# A nanobody against the molybdopterin synthase sulfur carrier subunit

We start with a 119-residue nanobody, modelled against a sheet, a short helix and the C-terminal tail of the molybdopterin synthase sulfur carrier subunit from Pseudomonadota.

Target: MIKVLFFASLRDKLGVSELAVSIDQLTAISHETSVEVLVKHLSSQNAQWGDILNSDASLLIAINQTMVESNTVIHDGDEVALFPPVTGG

Starting design: EVQLVESGGGVVQPGGSLRLSCAASGFTISEYFISWVRQAPGKGPEWVSSIDDEDGRTLYADSVKGRFTISRDNSKNTLYLQMNSLRPEDTALYYCAKEDKERFILTYSSQGTLVTVSS

Structure prediction before any mutation:
Amino acid sequence: MIKVLFFASLRDKLGVSELAVSIDQLTAISHETSVEVLVKHLSSQNAQWGDILNSDASLLIAINQTMVESNTVIHDGDEVALFPPVTGG
Amino acid sequence: EVQLVESGGGVVQPGGSLRLSCAASGFTISEYFISWVRQAPGKGPEWVSSIDDEDGRTLYADSVKGRFTISRDNSKNTLYLQMNSLRPEDTALYYCAKEDKERFILTYSSQGTLVTVSS
Repeated sequence: MIKVLFFASLRDKLGVSELAVSIDQLTAISHETSVEVLVKHLSSQNAQWGDILNSDASLLIAINQTMVESNTVIHDGDEVALFPPVTGG
Repeated sequence: EVQLVESGGGVVQPGGSLRLSCAASGFTISEYFISWVRQAPGKGPEWVSSIDDEDGRTLYADSVKGRFTISRDNSKNTLYLQMNSLRPEDTALYYCAKEDKERFILTYSSQGTLVTVSS
């Protein structure tokens, strides 16, 4: 299982703070189970989630409390955190 | 008025330590997802670390994990960043950023506190 955490206003917009995704659900989409594949899977759950997860700016992504890029491979047991982008001013 | 005031920056040699503070006013710091962001000369902003409002979960950029520690003191309404084993690459203007729930972004002030790591 992959544990997905939503932080900040992302949690409020989606209506959940966390969920679990099986690695098998991701391998059904692509054999390379990247963060990008995870986001595509989550976006497909309903249109509202698709709008939120693919909206204005790129979300920030961490695996096991460490910032990563969207092409980073996710392994079974990983904890993936998503949170809003940073802007100045 | 919502304000964040950073302090604690300075000049330090490689391998040294600094602790940055971010004093919050106009809101309760524990009610928001709060972050440290830095901007090196000639580069865009880089997220450094965050602490969650609900359970205090912490997140770190890969480049600082194991060296930096984010914390908060709710009684002082203040966020901290303890920076150890500093490197020249950590040289930057450091900001604290507060969640803007209406705009769905993390925002920071233009002031910040300067950290220079130089031999």

Numbering is sequential along each chain, not by antibody convention. Binder F33, W47 and L59 surround target F83, while acidic residues in the binder's CDR2 loop pair with target R11. Its CDR3 loop sets F104 beside the helix and runs along the tail. All structures and binding effects here come from computation, not experiment.

Each mutant is built on the incumbent, the best design so far, and compared with it. Only improvements carry forward.

## The edge of CDR2

The mutant with D to T at position 55 looks like a far better binder than the starting design in the prediction. D55 has no stable contact, and T55 only grazes target F7 and R11. Elsewhere, binder F33 gains contact with target P84, while binder D52 and T58 gain hydrogen bonds to the target's A8 backbone and Q65, respectively. Removing a charge from this acidic loop may help it settle. This mutant becomes the incumbent.

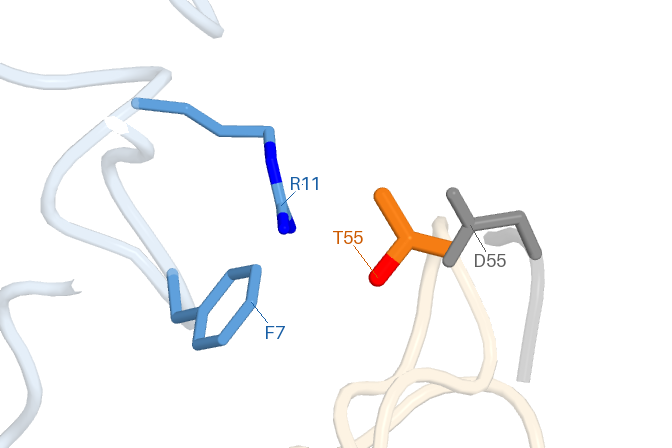
D to T at position 55, with the old side chain gray, the new one orange, and target F7 and R11 blue. In every panel, a dashed line is a polar contact in that particular model; only those that persist from model to model count as bonds in the text.

## CDR3 beside the helix

Swapping E to S at position 99 and K to Y at position 101 is predicted to be strongly affinity-lowering. Both original residues hydrogen-bond to target S9. The mutant cannot be placed reliably, so the loss of those bonds is only a possible cause.

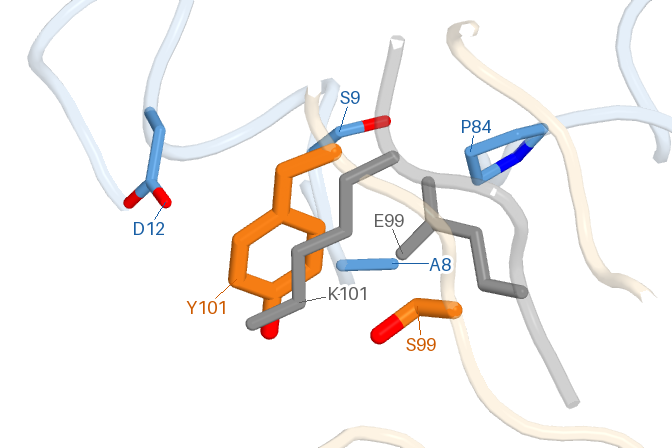
E to S at position 99 and K to Y at position 101, with target A8, S9, D12 and P84.

Next come F to E at position 104 and I to V at position 105. Predicted affinity worsens sharply. F104 nestles among target L10, L59, F83, P84 and P85, whereas E104 keeps only target K13, forming a salt bridge. V105 loses target P85. An ion pair seems a poor replacement for this nonpolar packing.

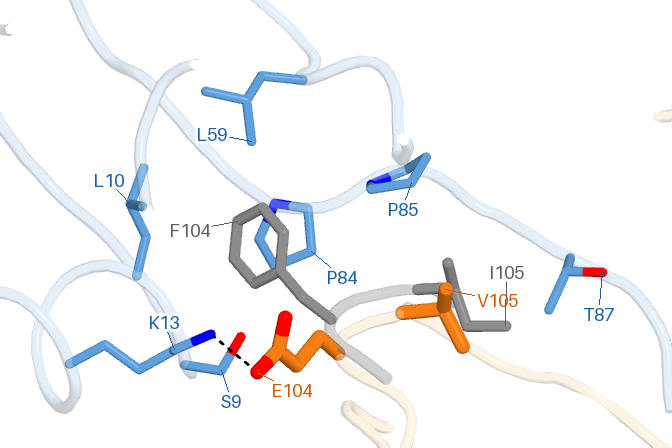
F to E at position 104 and I to V at position 105, with target L10, K13, P85 and T87.

Modelling E to D at position 99 suggests much poorer binding. Aspartate keeps the charge and the hydrogen bonds to target S9 but, being one carbon shorter, misses target P84. Binder F33 loses that proline too, so reach probably matters.

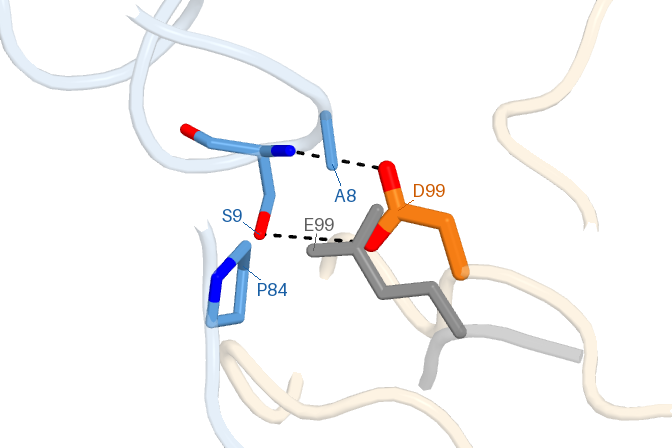
E to D at position 99, with target A8, S9 and P84.

## The sheet and the tail

Introduce R to D at position 57 and you get a steep decline in predicted binding, with no dependable pose. In the incumbent, R57 lies across target L5 and F7 and pairs with target E79. Aspartate offers less packing surface and may repel that glutamate.

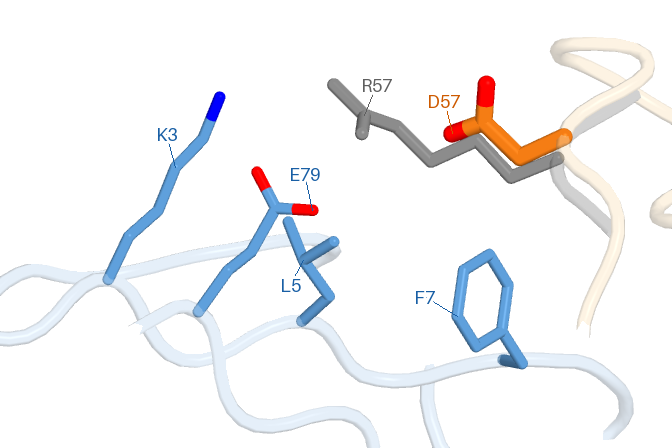
R to D at position 57, with target K3, L5, F7 and E79.

The mutant with L to K at position 59 and Y to A at position 108 looks like a far worse binder in the model. Binder L59 rests on target F7, Q65 and F83, and Y108 on target V86 and G88. No convincing complex forms; burying a charge or removing the ring could be responsible.

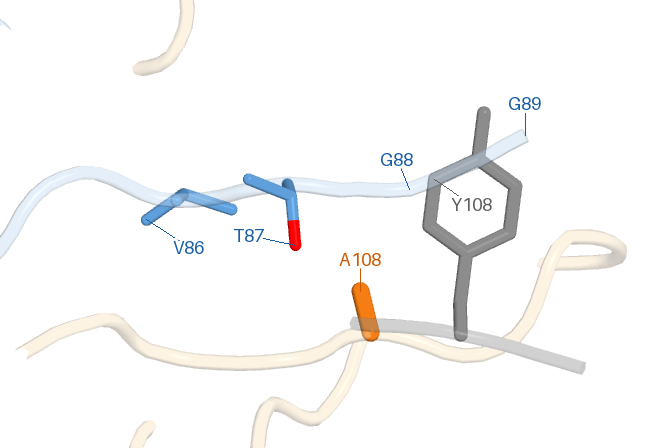
Y to A at position 108, with target V86, T87, G88 and G89.

Swapping D to Q at position 53 and I to L at position 105 is computed to be strongly affinity-lowering. Neutral Q53 gives up the salt bridge to target R11, while L105 retains target P85 and T87. The lost charge is the likelier cause, though the pair cannot be separated.

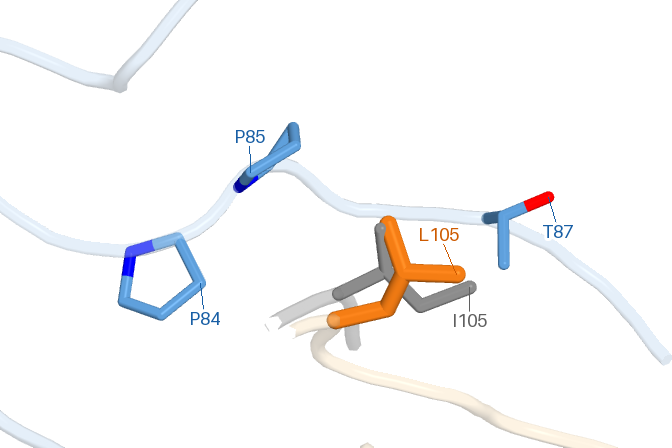
I to L at position 105, with target P84, P85 and T87.

Take F to L at position 33 with I to L at position 105. Expected affinity falls sharply. The F33 ring spans target F7, A8, F83 and P84, which leucine may be too small to cover. With two swaps and no trustworthy pose, that remains a guess.

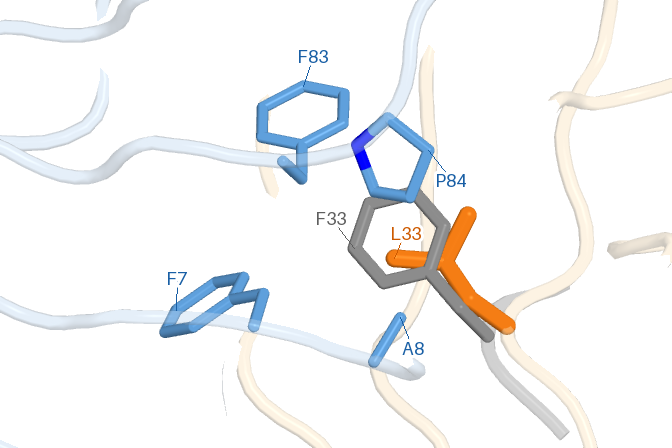
F to L at position 33, with target F7, A8, F83 and P84.

Modelling D to E at position 53 with R to Y at position 57 suggests better binding. E53 preserves the salt bridge to target R11. Y57 keeps target L5 and F7, adds Q65 and hydrogen-bonds to E79. Removing a positive charge near target K3 may also help. Both swaps enter the incumbent.

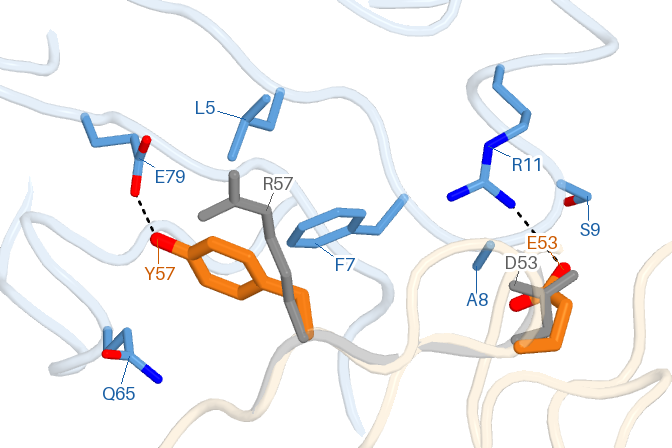
D to E at position 53 and R to Y at position 57, with target F7, R11, Q65 and E79.

## The helix and the neighbouring sheet

Introduce E to Y at position 99 and you get a large decline in computed binding. Tyrosine gains a hydrogen bond to target D12 but loses target P84 and the bond to the S9 side chain. As with aspartate, the geometry seems to fit less well than glutamate's.

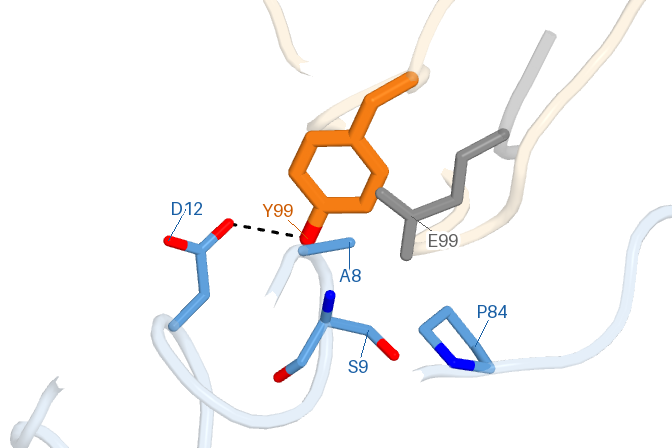
E to Y at position 99, with target A8, S9, D12 and P84.

The mutant with Y to D at position 57 is modelled as a far worse binder than the incumbent. It lacks the ring that covers target L5 and F7, and its placement is uncertain. Again, a short acid seems ill suited to a nonpolar patch beside target E79.

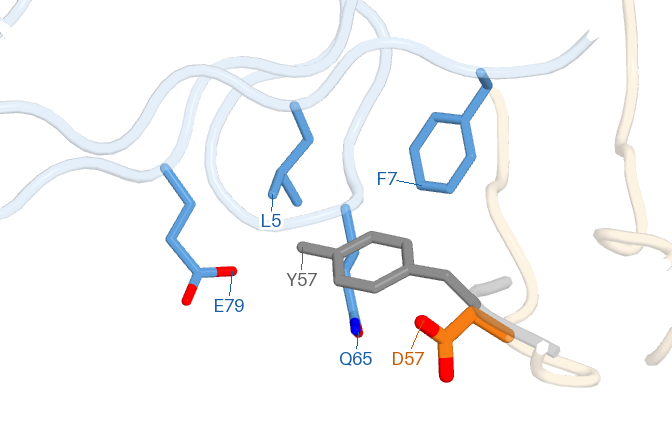
Y to D at position 57, with target L5, F7, Q65 and E79.

Swapping K to R at position 101 and F to D at position 104 is predicted to be strongly affinity-lowering. R101 loses lysine's hydrogen bonds to target S9 and K13. D104 bonds to those residues instead but abandons the hydrophobic pocket, echoing the earlier glutamate. Either loss could matter.

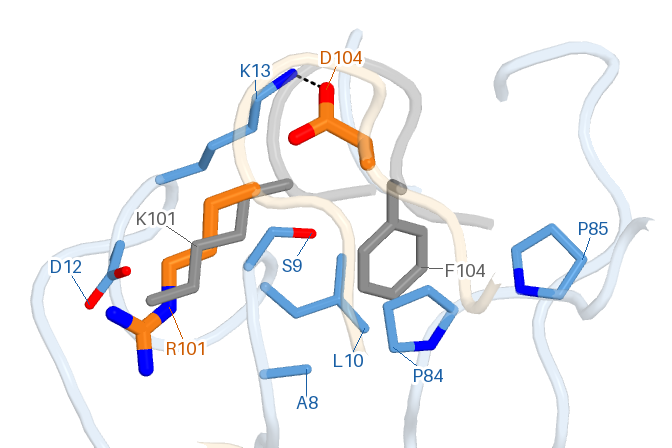
K to R at position 101 and F to D at position 104, with target S9, L10, K13 and P84.

Now take E to I at position 54 and Y to I at position 57. Predicted affinity improves. I54 leans on target R11 without the former salt bridge, and I57 keeps target F7 and Q65 while releasing L5 and E79. Binder T55 settles against target F7, so closer nonpolar packing may outweigh the lost polar bonds. Both swaps carry forward.

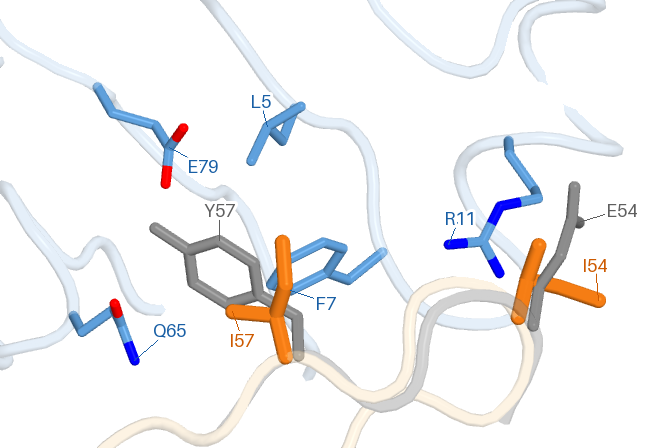
E to I at position 54 and Y to I at position 57, with target F7, R11 and Q65.

## The centre and its rim

Modelling L to Q at position 59 suggests much poorer binding. Glutamine adds a hydrogen bond to the backbone of target Q65, but both it and binder T55 lose target F7. This aromatic surface apparently prefers a hydrocarbon partner.

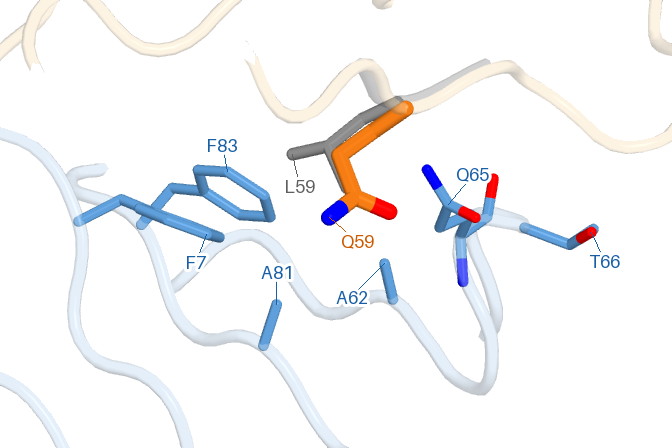
L to Q at position 59, with target F7, Q65 and F83.

Introduce D to L at position 52 and predicted binding drops steeply, leaving no reliable pose. D52 hydrogen-bonds to the backbone of target A8 and pairs with target R11. A leucine side chain can do neither, which probably explains the drop.

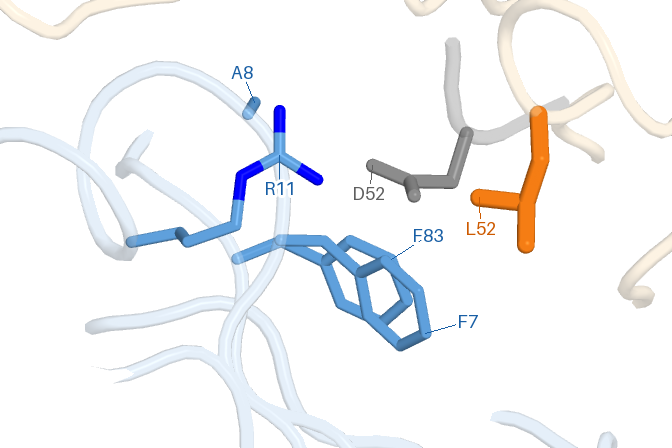
D to L at position 52, with target F7, A8, R11 and F83.

The mutant with K to F at position 101 looks like a far worse binder in the prediction. Lysine's hydrogen bonds to target S9 and K13 give way to glancing contact, and binder F104 loses target F83 and P85. Lysine may help hold CDR3 in place.

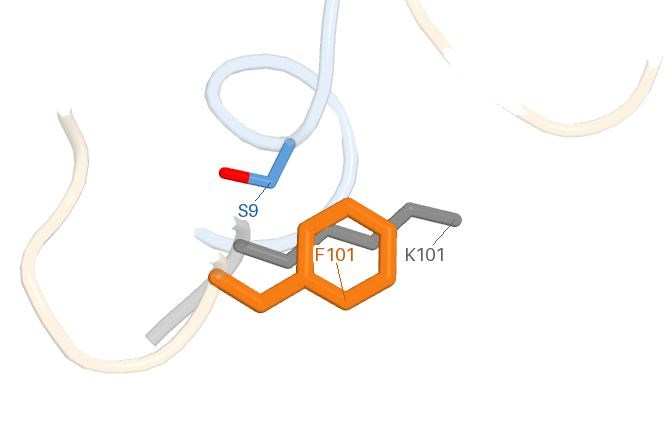
K to F at position 101, with target S9.

Swapping I to T at position 57 and E to T at position 102 is computed to be strongly affinity-lowering. T57 retains target F7 and Q65, and position 102 loses only a faint touch on target K13, so these contacts explain little. Binder F33, D52 and T55 lose contacts elsewhere, perhaps reflecting a shifted fit.

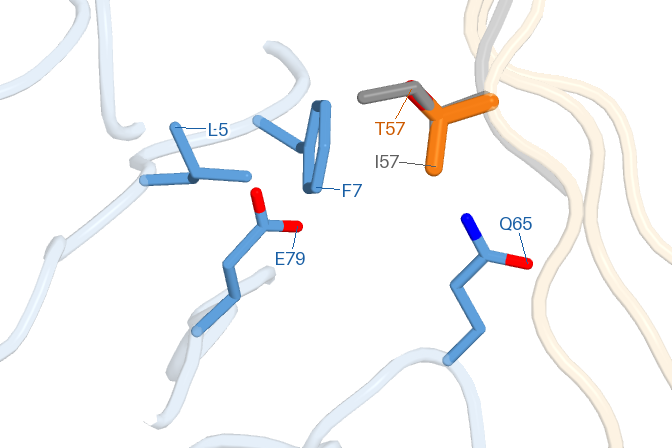
I to T at position 57, with target L5, F7, Q65 and E79.

## The whole interface

The best design carries E53, I54, T55 and I57, all in CDR2. It is predicted to bind far better than the start, and its interface is modelled with confidence.

Final design: EVQLVESGGGVVQPGGSLRLSCAASGFTISEYFISWVRQAPGKGPEWVSSIDEITGITLYADSVKGRFTISRDNSKNTLYLQMNSLRPEDTALYYCAKEDKERFILTYSSQGTLVTVSS

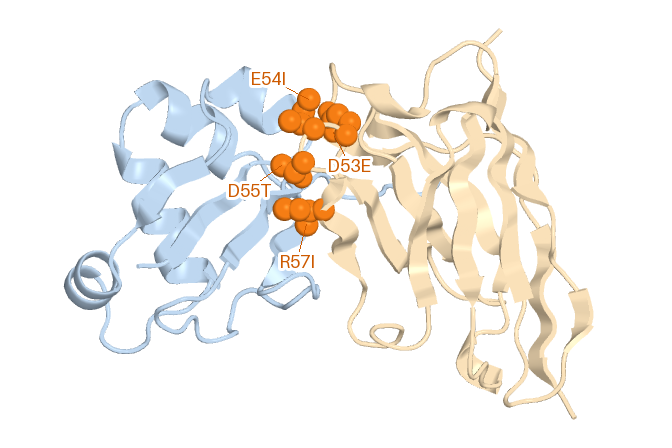
The final complex, with the target pale blue, the binder pale orange and the changed side chains as orange spheres.

The predictions favor a nonpolar centre, with binder F33, W47 and L59 over the target's sheet and F104 between its helix and prolines. Binder L106 and Y108 follow the tail. Around this centre they favor precise polar partners: D52 and an acid at 53 for target R11, and E99 and K101 for target S9.

In CDR2, they favor threonine over aspartate at 55 and, as a pair, isoleucines at 54 and 57. They argue against aspartate at 57, polar residues at 59, a shorter or aromatic side chain at 99, hydrophobic replacements at 52 or 101, and probably acids at 104. Above all, they discourage giving up the central packing for a new hydrogen bond or salt bridge.